# Reshaping a nanobody's interface with an aldolase

The starting design was a nanobody modelled with all three CDR loops against its target, 2-dehydro-3-deoxy-phosphogluconate aldolase from Chloroflexota. Every structure here was computed, and every effect on binding is a judgement of a predicted interface rather than a measurement.

Target sequence: MENQIWTQIQQQAVIPVIVIHKVEQALPLCDGLQEGGINLLEITLRTEAAIPAIKEILSYRPKMLVGAGTVLNIRQAKQALDLGCQFLVSPGLDEELVDWAALSSFPILPGAMTPSEIMHGIHMGLELFKFFPAEAMGGINTIKALSDPFPQVQFIPTGGVNSGNLTAYLRQKFIFAVGGSWMTRPDWIETGDFTRITQEVRSTMEKIKWIKESAQ

Starting binder: EVQLQASGGGLVQAGGSLRLSCAASGRTSRLKIMAWFRQAPGKEREFVTAITLAGGYTSYTDSVKGRFTISRDNAKNTVYLEMNSLKPEDTAVYYCATSERLPVYGPIKPEKMDYWGQGTQVTVSS

The two are predicted to dock like this:
């Protein structure tokens, strides 16, 4: 993987997944995350505020690495590229979307949860998949079983990941990173409790540091 | 199994235009991408442009954006490269290539292509 974004994702080991409803929350949220030690995030394209918020962050916090989440088609992917997003996340595997992203040198993390989907992605040259919704679909046990026949593949589980199960995921060599929103809860964002976001990020990043140091 | 026939090179004055063609024959049904590369004297072969065969999406190296246009004729299994506003720096042997896969985690490089056509010389005089 030659693009530096994959190294940045692996080093941070967590991708905060953000649903943002008001553009004015974008910069304080970004500041709270960075103060806690996070410099890479995913903003889902499900809200009207998503595109303006991404633009605000990229304009005024250019060190923050921003991925576009819930990318469902090439039109949305082109929009994310034009905004200056660093990567794409799709909930599923769309061959045309992946091929377009590859042609455009635009990093993409597509979702896959079944052997057939994983085999399809491997045939396209993919080695890394989002596993969503992780806990609802069996979590670490399911992903471990899927990794056995596909030793070159790694996963980024999202959905139900939290501080309580983070260690179980990140200790496994078939887990590249995790995604989640436990440090970016919508109610904390809506009430402007960015101090609490910073506290949760610090706690998470300290745990990740410990996991990496004890993985010897 | 796949044969690529490139044509259309030649000598042209700076500011001029050329059109290259690359026709594919053989087992073409699994091909995903057609690309043009070029190799100037003393340099490595470099990516110029590519087009996806199913959706027609295109990519260009920065130095040719706005001057070169790639297109595809699906009925003829042929791609074209329209080269306008040519510069002496565009002088190279141009190669078409094709692949059944795109590189997802890195740039389109010569070693990632499955089949190659013969080169065609493009010379741009000042």
């Amino acid at each position: 993987m030659e693009n530096q974004i994959w190294t940045q994702i692996q080093q941070q080991a967590v991708i905060p997944v953000i649903v943002i409803h008001k553009v004015e929350q974008a910069l304080p949220l970004c500041d709270g995350l960075q103060e806690g030690g996070i410099n890479l995030l995913e903003i889902t394209l499900r809200t009207e505020a998503a595109i303006p918020a991404i633009k605000e962050i990229l304009s005024y916090r250019p060190k923050m690495l921003v991925g576009a989440g819930t990318v469902l088609n090439i039109r949305q992917a082109k929009q994310a590229l034009d905004l200056g997003c660093q990567f794409l996340v799709s909930p599923g595997l769309d061959e045309e979307l992946v091929d377009w992203a590859a042609l455009s040198s635009f990093p993409i993390l597509p979702g896959a949860m079944t052997p057939s989907e994983i085999m399809h992605g491997i045939h396209m040259g993919l080695e890394l998949f989002k596993f969503f919704p992780a806990e609802a679909m069996g979590g670490i046990n399911t992903i471990k079983a899927l990794s056995d026949p596909f030793p070159q593949v790694q996963f980024i589980p999202t959905g139900g990941v939290n501080s309580g199960n983070l260690t179980a995921y990140l200790r496994q060599k078939f887990i590249f990173a995790v995604g989640g929103s436990w440090m970016t809860r919508p109610d904390w964002i809506e009430t402007g409790d960015f101090t609490r976001i910073t506290q949760e990020v610090r706690s998470t990043m300290e745990k990740i540091k410990w996991i990496k140091e004890s993985a010897q | 199994e796949v044969q690529l026939q490139a044509s259309g090179g030649g000598l042209v004055q700076a500011g001029g235009s050329l059109r290259l063609s690359c026709a594919a024959s053989g087992r073409t049904s699994r091909l995903k991408i057609m690309a043009w590369f070029r190799q100037a004297p003393g340099k490595e072969r470099e990516f110029v442009t590519a087009i996806t065969l199913a959706g027609g999406y295109t990519s260009y190296t920065d130095s040719v954006k706005g001057r070169f246009t790639i297109s595809r004729d699906n009925a003829k299994n042929t791609v074209y490269l329209e080269m306008n506003s040519l510069k002496p720096e565009d002088t190279a042997v141009y190669y078409c290539a094709t692949s059944e896969r795109l590189p997802v985690y890195g740039p389109i490089k010569p070693e990632k292509m499955d089949y190659w056509g013969q080169g065609t010389q493009v010379t741009v005089s000042s």

Residues are numbered sequentially along each chain, without an antibody numbering scheme.

In CDR1, the binder's K32 formed salt bridges with E95 and D99 on a target helix. In CDR2, Y57 lay against the target's I74, K78, E96 and W100 and hydrogen-bonded to E96, while S59 met the target's L103.

CDR3 covered the rest. Its L102 rested on the target's D99, A102 and L103, and its V104 on L126. Y105 nestled among the target's M1, W6, L126 and E127, hydrogen-bonding to nearby backbone, and K109 paired with the target's E2.

Let's take the mutants in order, comparing each with the baseline, meaning the best design up to that point.

## 1. Y57V

The predicted verdict on Y57V, in CDR2, was that binding worsened. Tyrosine had reached the target's I74 and K78 and hydrogen-bonded to E96. Valine kept only W100 of the old partners and settled against D99 and L103.

Some contacts appeared elsewhere, but the binder's K32 lost its salt bridge to D99. A short side chain with no hydroxyl probably could not replace the ring's reach and polar tip. The baseline kept Y57.

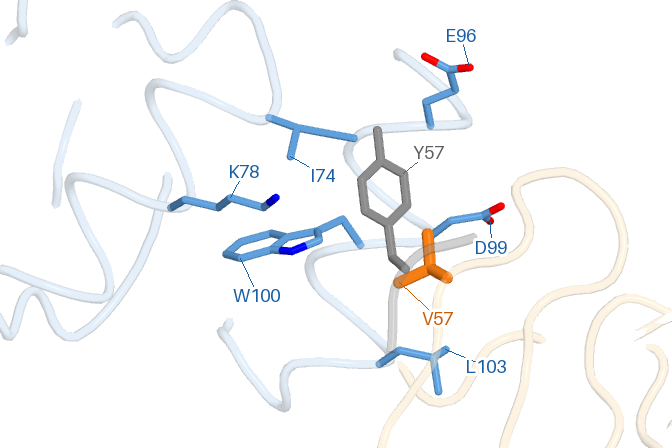
Y57V beside the target's I74, K78, E96, D99, W100 and L103, with the old side chain gray, the new one orange and target residues blue. Here and below, any dashes link polar atoms that lie close in one sampled model; the description keeps to bonds found in a majority of the models.

## 2. S59W+V104M

With S59W+V104M, predicted binding suffered badly. The binder's S59 had hydrogen-bonded to the backbone of the target's L103, and V104 had sat against L126. The mutant could not be placed on the target with confidence, so there were no new contacts to read. Both replacements were larger, which suggests crowding, but we cannot tell which was responsible. Neither was kept.

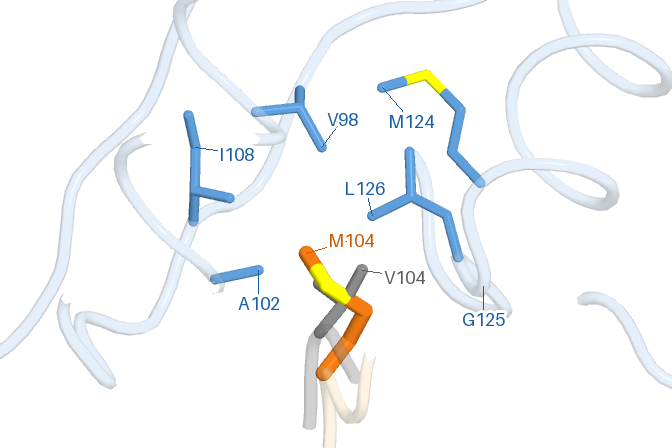
V104M near the target's V98, A102, M124, G125 and L126.

## 3. K32L

The K32L mutant was predicted to gain affinity. This CDR1 position gave up its salt bridges to the target's E95 and D99, and leucine turned to M124 instead. Meanwhile, the binder's I33 met L103, its T52 met D99, and the backbone of G55 hydrogen-bonded to D99, although L102 lost touch with A102 and L103.

Why might losing salt bridges help? Exposed charge pairs often contribute little, because water competes for both partners. A nonpolar contact with methionine, together with the resettling around it, may have been worth more. K32L became the baseline.

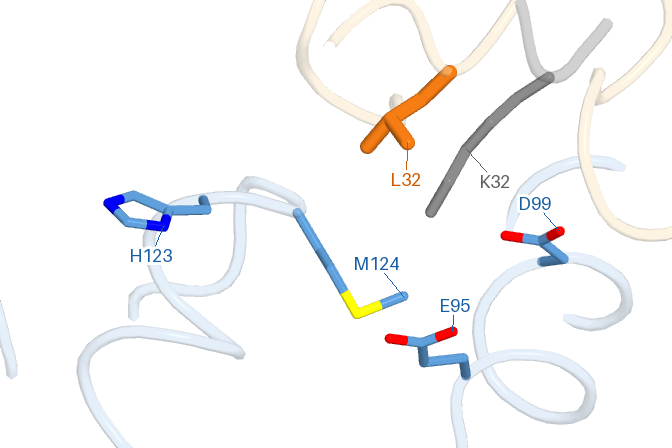
K32L with the target's E95, D99, H123 and M124.

## 4. R101K+K109R

Following R101K+K109R, both in CDR3, the target was expected to be bound better than by the baseline. Arginine at 101 had simply leaned on the target's G125. Lysine kept that contact and added a hydrogen bond to the backbone of I122. At 109, arginine preserved the salt bridge to the target's E2 and also lay against that residue.

Each swap kept the positive charge while altering its shape and reach, plausibly improving the fit. Neither was tested alone, so the credit belongs to the pair, and both were carried forward.

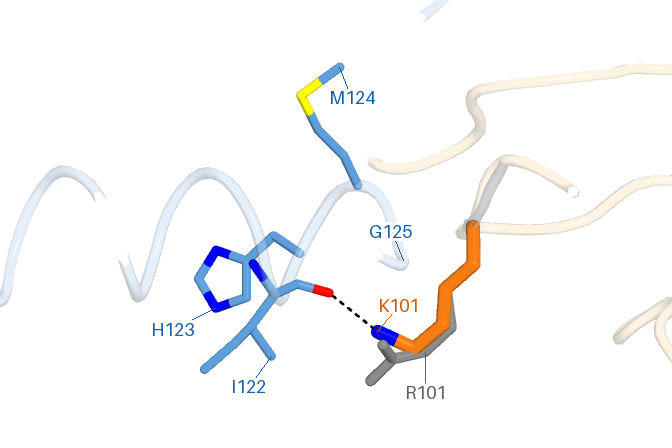
R101K with the target's I122, H123, M124 and G125.

## 5. A50S

As for A50S, the binder ended up with far worse predicted binding. This CDR2 alanine had only grazed the target's L103, yet the serine mutant had no dependable placement. So marginal a contact does not explain the loss. The hydroxyl may have disturbed the nanobody's own packing, but that is conjecture. A50 stayed.

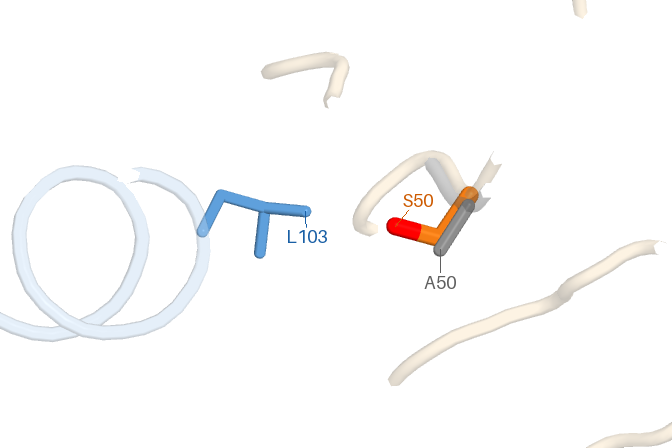
A50S beside the target's L103.

## 6. K101G

The K101G mutant was predicted to bind the target much worse. Lysine had hydrogen-bonded to the backbone of the target's I122 and rested on G125, whereas glycine merely brushed H123, M124 and G125.

The earlier arginine had managed without that hydrogen bond, so its loss was probably only part of the story. Removing the whole side chain also removed packing and charge, and may have loosened CDR3. K101 remained.

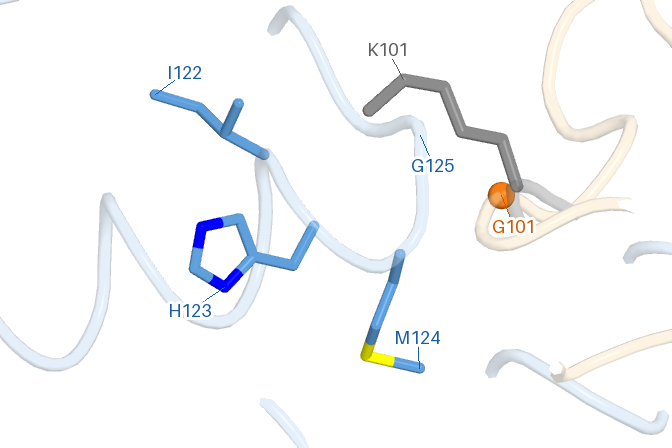
K101G with the target's I122, H123, M124 and G125.

## 7. L102D

For L102D, the computed verdict was sharply worsened binding. In the baseline, this CDR3 leucine lay against the target's V98, D99 and M124, and its backbone hydrogen-bonded to that of M124. With aspartate, no convincing arrangement of the complex emerged.

A carboxylate here would have faced nonpolar side chains and the like charge of D99, which is a likely reason for the loss. Leucine was retained.

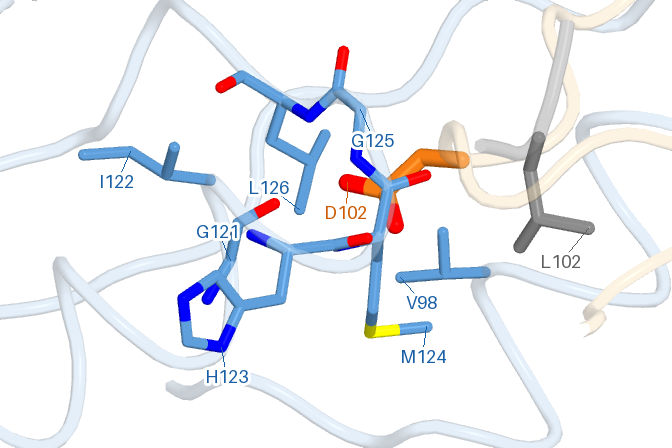
L102D overlaid on the earlier design's pose, near the target's V98, H123, M124, G125 and L126.

## 8. L102T+V104A

On the matter of L102T+V104A, modelled binding suffered severely. The binder's L102 had covered the target's V98, D99 and M124, and V104 had covered L126. With both shortened, the binder's position became uncertain.

No charge was introduced this time, so the likely problem was too little nonpolar bulk against this patch. The separate effects of the changes remained unknown, and both were dropped.

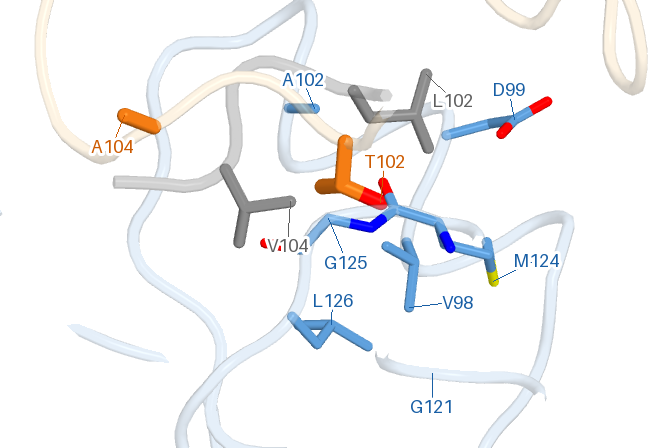
L102T+V104A overlaid on the earlier design's pose, near the target's V98, D99, A102, M124 and L126.

## 9. G55F

The G55F mutant gained predicted affinity. This CDR2 glycine had offered a backbone hydrogen bond to the target's D99. Phenylalanine gave that up and spread across E95, E96 and D99, while the binder's Y57 lost contact with I74.

An acidic helix may seem an odd home for a nonpolar ring. But acidic side chains have carbon stems, and the ring probably covered these while leaving the charged tips in water. G55F joined the baseline.

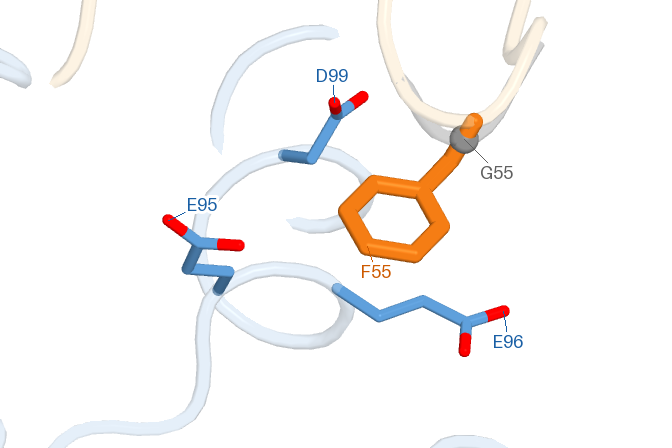
G55F with the target's E95, E96 and D99.

## 10. L32V+F55N

Following L32V+F55N, the target was predicted to be bound worse than by the baseline. At binder position 32, valine no longer reached the target's M124 and only skimmed H123. At 55, asparagine touched E96 and D99 and hydrogen-bonded to D99, but lost E95.

The new hydrogen bond apparently did not make up for the reduced coverage, though the blame cannot be divided between the sites. L32 and F55 stayed.

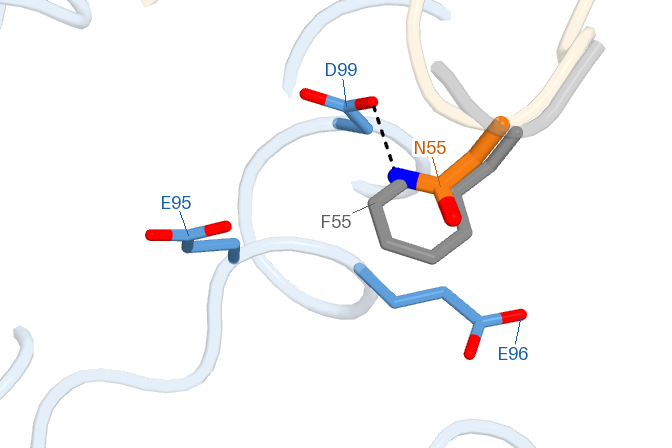
F55N with the target's E95, E96 and D99.

## 11. F55I

With F55I, the binder ended up binding worse in the prediction. Isoleucine still met the target's E96 and D99 but fell short of E95. New contacts from the binder's Y57 to L103 and from Y105 to L128 did not rescue it.

This mutant isolated position 55, and it suggests that being nonpolar was not enough: the breadth of the ring seemed to matter. F55 was kept.

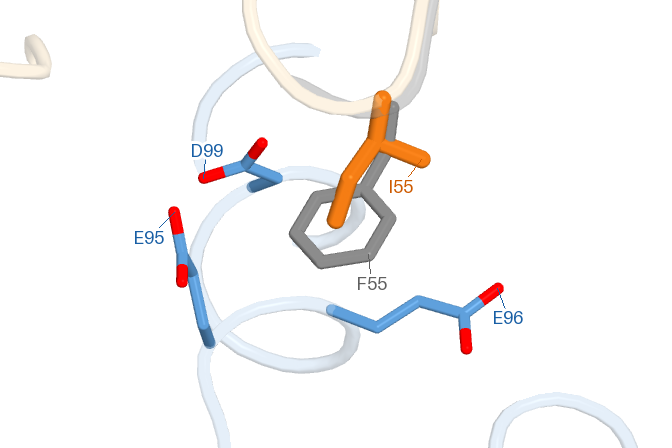
F55I with the target's E95, E96 and D99.

## 12. T58I+S59N

The T58I+S59N mutant was expected to bind the target about as well as the baseline. At CDR2 position 58, isoleucine made only glancing contact with the target's L103, just as threonine had. At 59, serine by now only rested on L103, and asparagine added a hydrogen bond to its backbone. Elsewhere, the binder's R109 lost its packing against E2.

These small differences may have cancelled, and neither change was adopted.

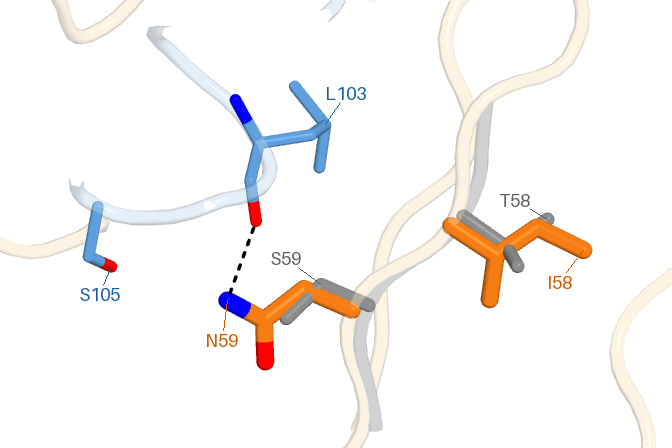
T58I+S59N near the target's L103 and S105.

## 13. A54K

The predicted verdict on A54K was that binding held steady. Alanine at this CDR2 position had scarcely reached the target's D99. Lysine formed a salt bridge with E95, while the binder's R109 again stopped packing against E2.

As with K32, a lysine paired with this acidic helix seemed to buy little, perhaps because the pair was exposed to water. The baseline kept A54.

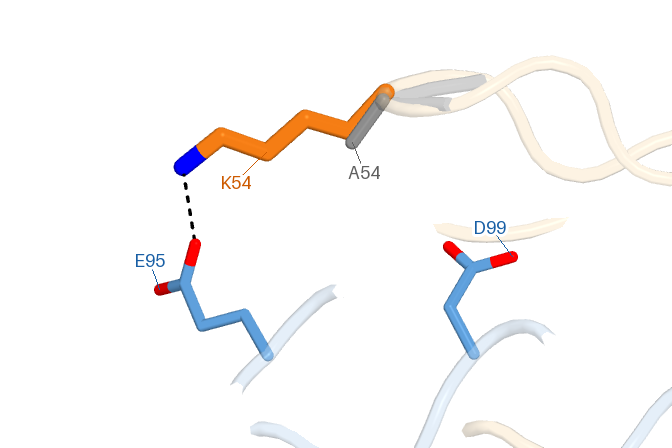
A54K with the target's E95 and D99.

## 14. P103N

On the matter of P103N, predicted binding was essentially unaffected. This CDR3 proline had sat against the target's A102. Asparagine kept the contact and hydrogen-bonded to A102's backbone, while the binder's Y57 picked up L103 and Y105 picked up L128.

The extra contacts do not explain the even result, although losing proline's rigidity might have offset them. P103 remained.

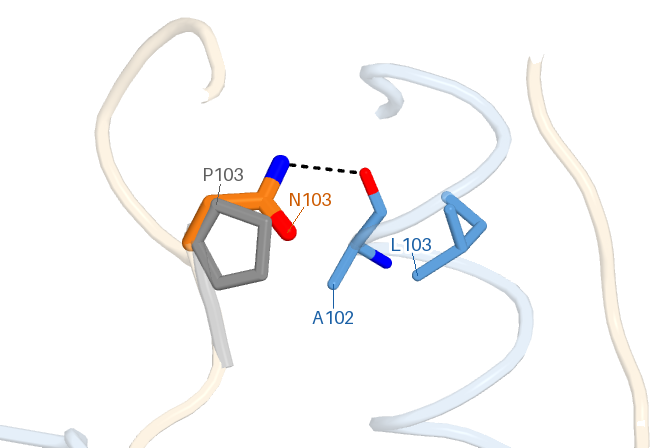
P103N with the target's A102 and L103.

## The final design and what this target favors

The best design overall was K32L+G55F+R101K+K109R. It was predicted to bind far better than the start, with a confidently modelled interface.

Final binder: EVQLQASGGGLVQAGGSLRLSCAASGRTSRLLIMAWFRQAPGKEREFVTAITLAFGYTSYTDSVKGRFTISRDNAKNTVYLEMNSLKPEDTAVYYCATSEKLPVYGPIRPEKMDYWGQGTQVTVSS

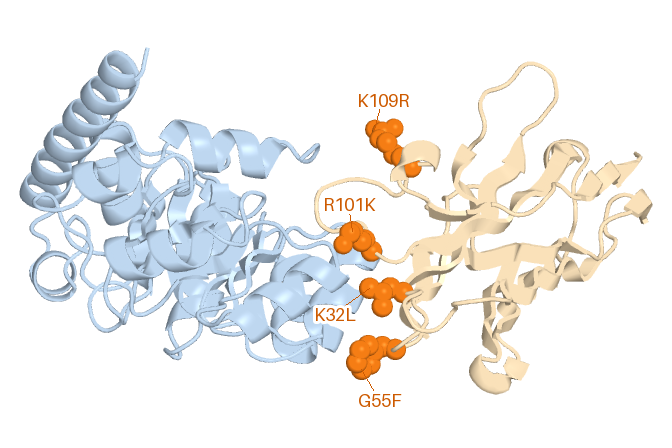
The whole final complex, with the target pale blue, the binder pale orange and the side chains that differ from the start as orange spheres.

So what did the predictions favor? Along the target's acidic helix, they favored broad aromatic side chains from the binder: F55 across E95, E96 and D99, and Y57 against W100 with a hydrogen bond to E96. Around the target's V98, M124 and L126, they favored medium-sized nonpolar ones, supplied by L32, L102 and V104.

Positive charge suited binder positions 101 and 109, with lysine reaching the backbone of the target's I122 and arginine pairing with E2. The binder's Y105 tied the target's N-terminus to the stretch from L126 to L128, though it was never varied.

The predictions argued against smaller side chains at binder positions 55 and 57, glycine at 101, aspartate at 102 and serine at 50. They also disfavored enlarging 59 and 104 together, or shrinking 102 and 104 together. Added hydrogen bonds and salt bridges were no guarantee of a gain, and the predictions generally favored covering this surface with side chains of the right size and shape.